Interviewer: What is the target?

Designer: It is YcgR, a flagellar brake protein from Thauera aminoaromatica, and the binder is a nanobody.

Interviewer: The target sequence is: MAELSTPSPASPAPLDGGRGDELEKFTLRGARQILQLLQDLITHRGLITAHTGGGHSFMTAVLKVDEERGRVVLDPSPDPQANRRALAAPRLTCVTQLDGIRIQFPLVGLGEGQDKGRPALFAPLPAEMLRLQRREFYRLQVPLAHELSCLLKAEDLARKPVEVSARVIDIGAGGVAVVVPTGAAEFVIGGTLPACRLALPDGEPIELDLEVRNLNRQTQRNGTEQLRVGLRFAALPRAADTRIQRYIFKTERALNAKARGGL

The starting nanobody, numbered sequentially along its chain, is: QVQLVESGGGMVQPGGSLRLSCAASGFTFSTYAMSWVRRAPGKGPEWVSTISPLGGYTSYADSVKGRFTISRDNAKNTLYLQMNSLKPEDTALYYCARDLDYWDSGTFDIWGQGTQVTVSS

Co-folded model of the target and the binder:
Amino acid sequence: MAELSTPSPASPAPLDGGRGDELEKFTLRGARQILQLLQDLITHRGLITAHTGGGHSFMTAVLKVDEERGRVVLDPSPDPQANRRALAAPRLTCVTQLDGIRIQFPLVGLGEGQDKGRPALFAPLPAEMLRLQRREFYRLQVPLAHELSCLLKAEDLARKPVEVSARVIDIGAGGVAVVVPTGAAEFVIGGTLPACRLALPDGEPIELDLEVRNLNRQTQRNGTEQLRVGLRFAALPRAADTRIQRYIFKTERALNAKARGGL
Amino acid sequence: QVQLVESGGGMVQPGGSLRLSCAASGFTFSTYAMSWVRRAPGKGPEWVSTISPLGGYTSYADSVKGRFTISRDNAKNTLYLQMNSLKPEDTALYYCARDLDYWDSGTFDIWGQGTQVTVSS
């Protein structure tokens, strides 16, 4: 039942290739390394978001690597329109995660065909794969049972001080995402919220300054509207950083053990 | 606990229909291919049908093609088998199975306890 409590937010966006120097050290180009990473995705059953351009994407998985023919086999979408879009796209940008590591790779030349008499989508092996192990990209999805909260010191529409207790929905080394009822406070991208208090299970709340990075309106299943607020840690004391990393590590290990207990 | 629980079996006349369900829990259902396997009296296990993790690909044994339809609802963690035009030869204990490698060998690591389907006059 725990896996039914986590509704899916927006698909992960591809990283911009225009930052080539910065990403080059994380790019795999060796054939053996690429094959091993693809096999690791199969073994760990990684779900992949395949971006077809124009803001369209679909979910897929690598089902098989055919090393002899130099190609990968993908799980087609049950939506025929998504499959047609994928086949028409000049390239797919595939984005996934393996053990908290972001993985991105292009597939060009996607085709439809047969494998063992069954319809399949396949493409040549990618010439490169990005394997980005940077801690600021990782976001732990906070289990609902933990009831993590952050007390935000914000302003209302009349610019009066207001305190908002916000549920933390994800947390990483660089910040948190929280949800608040629409209209509970006025948030401005780039604005700073001083002296907020993040409540972790293992001790006193952490006092920290937060910067608003993004705002996203969400409608819950019961029709209630809420605002997702992406917050960056503006200045994080080392002791606070240590407590946050410890929480992420312990929670991630507990979630991974539960999810993999049947494997 | 990883579990698969089948339901929907029963007694039916030849030509009738049944819909089997399999409720999955304790694992990320949408990342696994799933299969139906049956065991008739006095026979070994017979693969019936397989569906890919996201539901884009289905396959069937020749003996059931055109009569049986496999489907899944990943939001409900449930696998289905719609069985139409049932024959006495379809009488078997039907198992839901988690399929680790559906492209090559159909390696099944987790099974349900099965639901009985009996087709007789």

Where is the site?

Designer: It lies mainly on strands and loops in the target's N-terminal half, mixing hydrophobic and charged residues. All structures and outcomes here are computed, with each verdict resting on a predicted interface rather than an experiment.

Interviewer: What comes of swapping the nanobody's threonine 31 to tyrosine in CDR1 and glycine 56 to glutamine in CDR2?

Designer: The design is an equally poor predicted binder. Neither version docks convincingly, so the start remains the parent sequence, on which swaps are made.

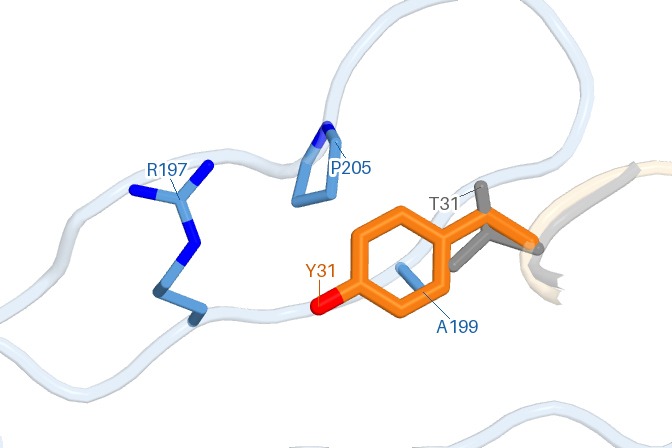
Threonine 31 to tyrosine, with the old side chain (gray) overlaid on the new pose (side chain orange), near target Arg197, Ala199 and Pro205 (blue). Dashes in these pictures mark polar contacts in a single prediction; a bond that most other predictions lack is treated as absent in the text.

Interviewer: And serine 30 to tyrosine, in CDR1?

Designer: Predicted affinity stays just as poor. The added ring brings no reliable placement and is dropped.

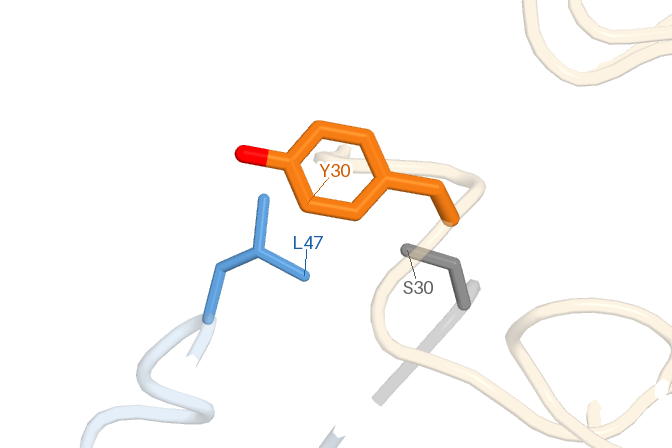
Serine 30 to tyrosine, with target Leu47.

Interviewer: What about alanine 33 to isoleucine in CDR1, with tyrosine 57 to serine in CDR2?

Designer: It is expected to bind no better, and still lacks a dependable pose. It nevertheless becomes the parent sequence.

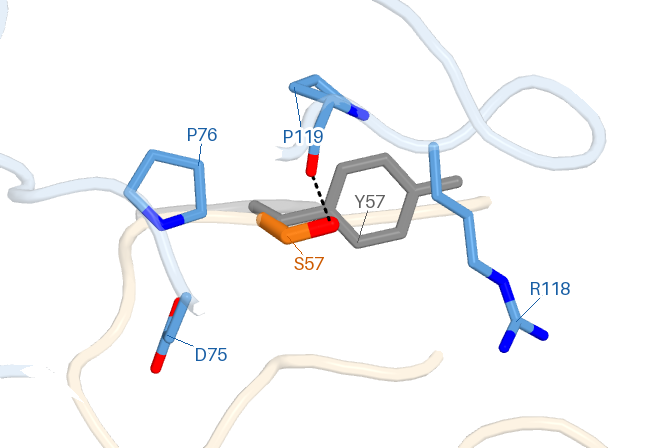
Tyrosine 57 to serine, with target Asp75, Pro76, Arg118 and Pro119.

Interviewer: Threonine 50 to tryptophan and glycine 56 to leucine, both in CDR2?

Designer: This too is an equally poor predicted binder. Extra hydrophobic bulk leaves the docking unresolved, and neither swap is kept.

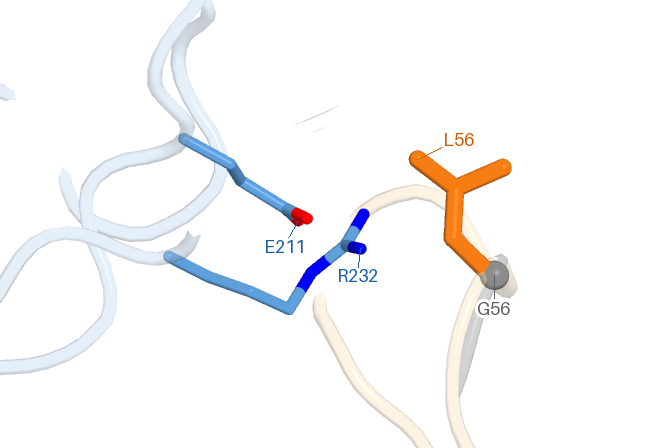
Glycine 56 to leucine, old binder overlaid on the new pose, with target Glu211 and Arg232.

Interviewer: How does tyrosine 32 to tryptophan fare in CDR1?

Designer: Predicted affinity is about unchanged. The indole lies against target Arg45, where no contact could be trusted before, but the parent sequence stays.

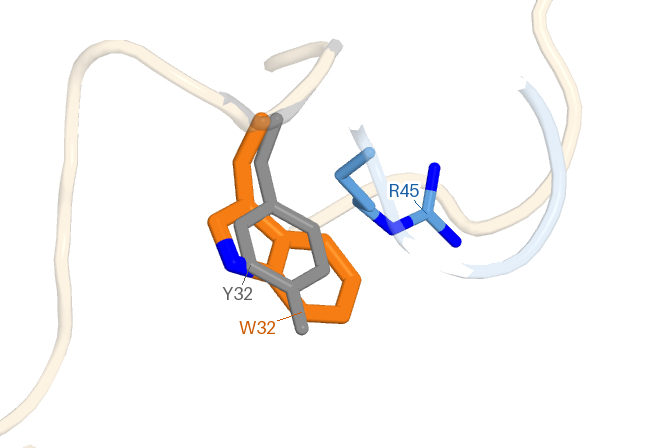
Tyrosine 32 to tryptophan, with target Arg45.

Interviewer: And isoleucine 33 to alanine, with aspartate 101 to histidine in CDR3?

Designer: Predicted affinity increases greatly, making this the parent sequence. The nanobody now has a defined pose, yet neither new residue touches the target consistently, so their contacts don't explain the gain. A smaller residue at 33 may let the loops settle, but the swaps' effects cannot be separated here.

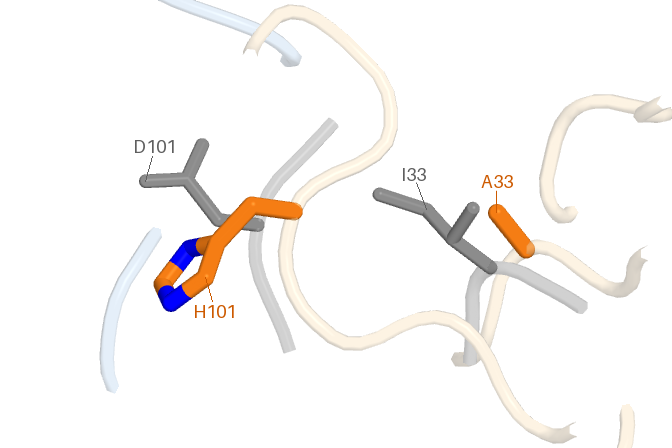
Aspartate 101 to histidine and isoleucine 33 to alanine, with no target residue near enough to draw.

Interviewer: What of serine 52 to tyrosine and serine 57 to tyrosine in CDR2, plus tryptophan 103 to leucine in CDR3?

Designer: They are predicted to destabilize the complex severely and are discarded. In the parent sequence, Ser52 hydrogen-bonds to target Asp75, while Ser57 rests against target Pro76 and Pro119, bonding to the latter's backbone. Trp103 nestles among target Leu63, Lys64, Val73, Asp115, Arg118 and Ala120. Afterwards, no credible pose remains. Tyrosines may crowd the serines' close polar contacts, and leucine may cover too little of the tryptophan's patch.

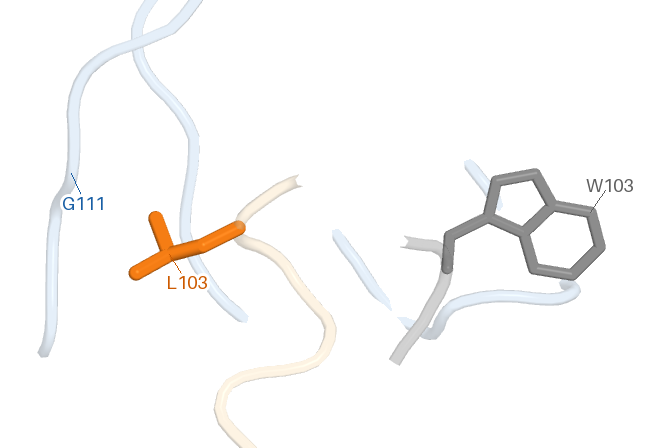
Tryptophan 103 to leucine, old binder overlaid on the new pose, with target Gly111.

Interviewer: Alanine 33 to tryptophan, with histidine 101 to aspartate?

Designer: That is expected to be a far weaker binder, so the parent sequence stands. Neither old residue has a steady target contact, yet the docking becomes unreliable. Crowding at 33 would fit the poor isoleucine designs too, although those also carry Asp101.

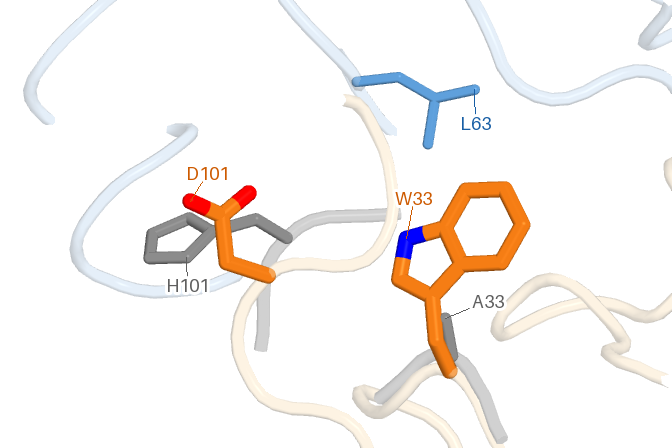
Alanine 33 to tryptophan and histidine 101 to aspartate, with target Leu63.

Interviewer: How about leucine 54 to tryptophan and glycine 55 to tyrosine in CDR2, with tryptophan 103 to lysine?

Designer: Predicted affinity decreases sharply, and nothing carries forward. Leu54 sits against target Leu47, Met59 and Thr60, its backbone bonding to Asp75, while the binder's Gly55 grazes target Asp75 and Pro78. The new design has no settled pose. Large rings may not fit this turn, and lysine would put positive charge near target Lys64 and Arg118. Any of the three could be responsible.

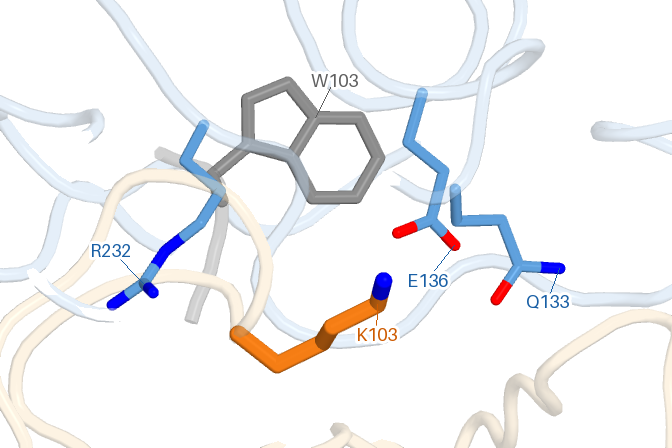
Tryptophan 103 to lysine, old binder overlaid on the new pose, with target Gln133, Glu136 and Arg232.

Interviewer: And threonine 50 to phenylalanine, with histidine 101 to aspartate and threonine 107 to arginine in CDR3?

Designer: This is a better predicted binder and becomes the parent sequence. Thr50 only brushes target Arg118, whereas Phe50 packs against it, plausibly because aromatic rings suit arginine's flat, charged end. The backbone hydrogen bond to Arg118 passes from the binder's Tyr102 to Trp103, and Tyr102 leaves it to lean on target Arg45. Positions 101 and 107 make no lasting target contact before or after. Phe50 is thus the likeliest contributor, though not isolated. Asp101's return also suggests that Trp33 causes the earlier loss.

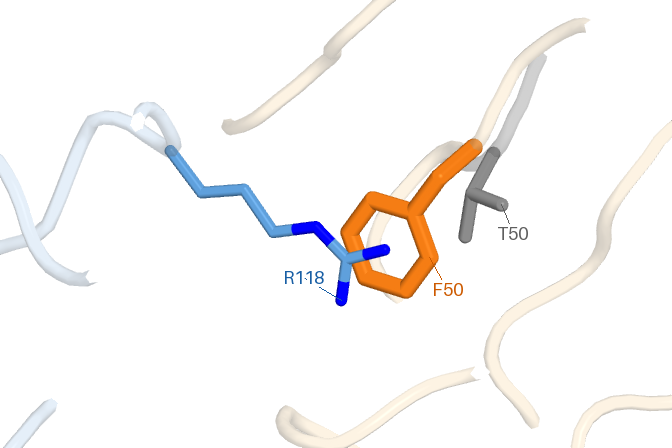
Threonine 50 to phenylalanine, with target Arg118.

Interviewer: What about serine 30 to arginine, with phenylalanine 50 to tyrosine and serine 59 to aspartate in CDR2?

Designer: The set is predicted to be tolerated, with little change, and is not kept. Arg30 lies more fully against target Leu47, Tyr50 keeps the ring on target Arg118, and Asp59 replaces serine's hydrogen bond to that arginine with a salt bridge. However, Tyr102 loses target Arg45 and Trp103 loses target Asp115, perhaps cancelling those gains.

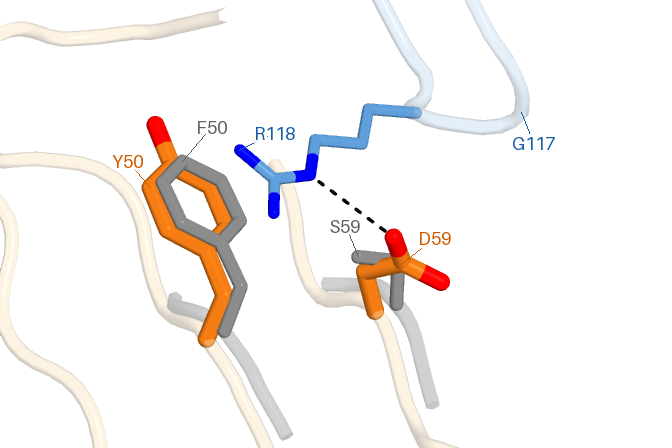
Serine 59 to aspartate and phenylalanine 50 to tyrosine, with target Gly117 and Arg118.

Interviewer: Phenylalanine 50 to tyrosine, with leucine 100 to glutamine in CDR3?

Designer: Predicted affinity hardly moves, so the parent sequence holds. Either ring meets target Arg118, and Gln100 hydrogen-bonds to target Arg45, as Leu100's backbone does. New bonds form elsewhere to target Arg45 and Lys116, but Ser59 loses its bond to target Arg118, and Tyr102 and Trp103 lose some packing. It looks like an even trade.

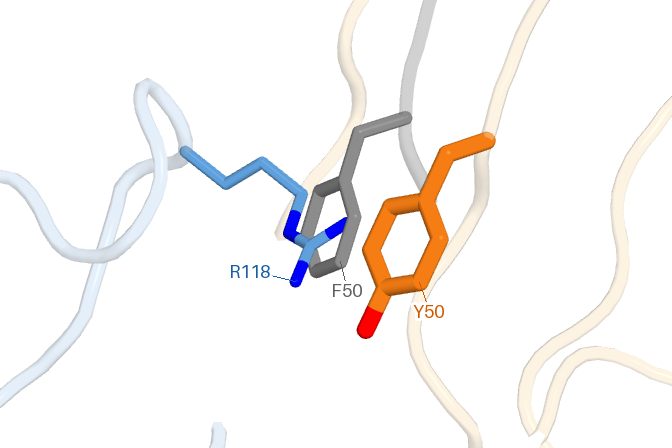
Phenylalanine 50 to tyrosine, with target Arg118.

Interviewer: What happens with phenylalanine 50 to tyrosine, serine 52 to alanine and serine 59 to aspartate?

Designer: The design is a far poorer predicted binder and is set aside. With no trustworthy pose, the contacts to target Arg118 and Asp75 cannot be traced. Tyr50 and Asp59 are tolerated alongside Arg30, so suspicion falls on Ala52, which lacks the hydroxyl that bonds to target Asp75.

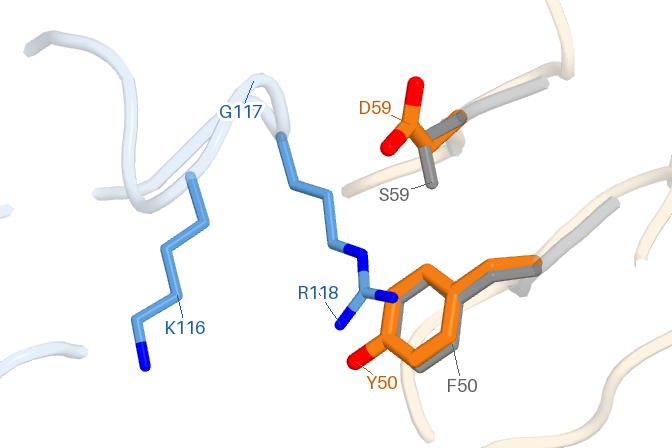
Serine 59 to aspartate and phenylalanine 50 to tyrosine, with target Lys116, Gly117 and Arg118.

Interviewer: And serine 30 to phenylalanine, with serine 57 to aspartate?

Designer: The pair is predicted to be very damaging and is dropped. Ser30 skims target Leu47 and Ser57 bonds to target Pro119's backbone, but the new design has no clear placement. Charged aspartate cannot donate a hydrogen bond as serine can, which may explain it, though Phe30 could contribute.

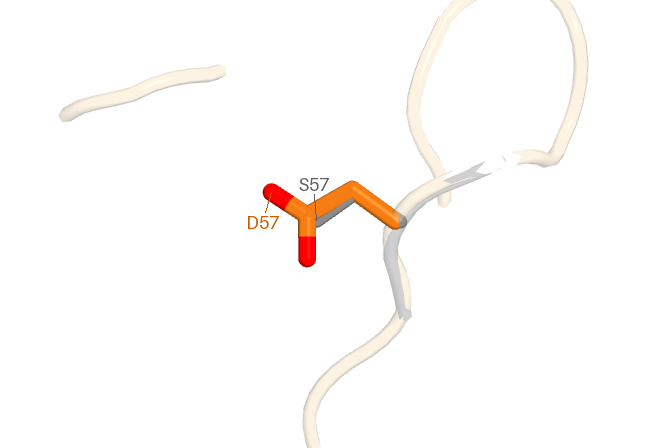
Serine 57 to aspartate, old binder overlaid on the new pose, with no target residue near enough to draw.

Interviewer: Which design is best overall?

Designer: The one carrying threonine 50 to phenylalanine, tyrosine 57 to serine and threonine 107 to arginine. It is expected to be a far stronger binder than the start, with moderate confidence in its interface. Its sequence is: QVQLVESGGGMVQPGGSLRLSCAASGFTFSTYAMSWVRRAPGKGPEWVSFISPLGGSTSYADSVKGRFTISRDNAKNTLYLQMNSLKPEDTALYYCARDLDYWDSGRFDIWGQGTQVTVSS

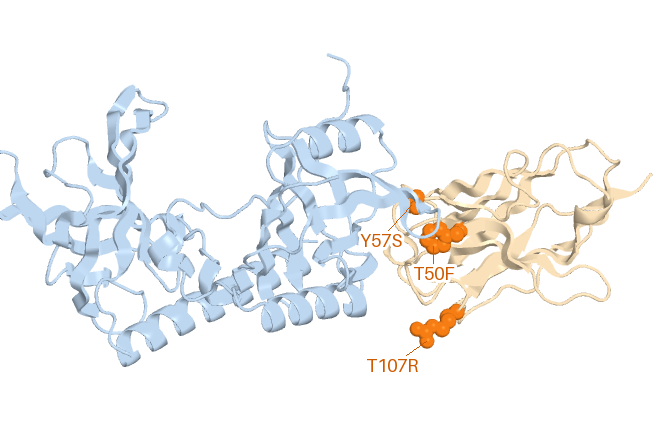
The final complex, target pale blue and binder pale orange, with side chains that differ from the start as orange spheres.

Interviewer: What does this target want from a binder?

Designer: The predictions favor an interface carried by CDR2 and CDR3. Small hydrogen-bonding serines at 52 and 57 meet target Asp75 and Pro119, Leu54 and Trp103 supply hydrophobic packing, and an aromatic at 50 and serine or aspartate at 59 engage target Arg118. The binder's Tyr32 and Tyr102 lie against target Arg45, and Asp104 forms a salt bridge with target Lys116.

They disfavor bulk at 33, replacing the serines at 52 and 57, large rings at 54 and 55, and losing Trp103, though each warning is inferred from swaps made in combination.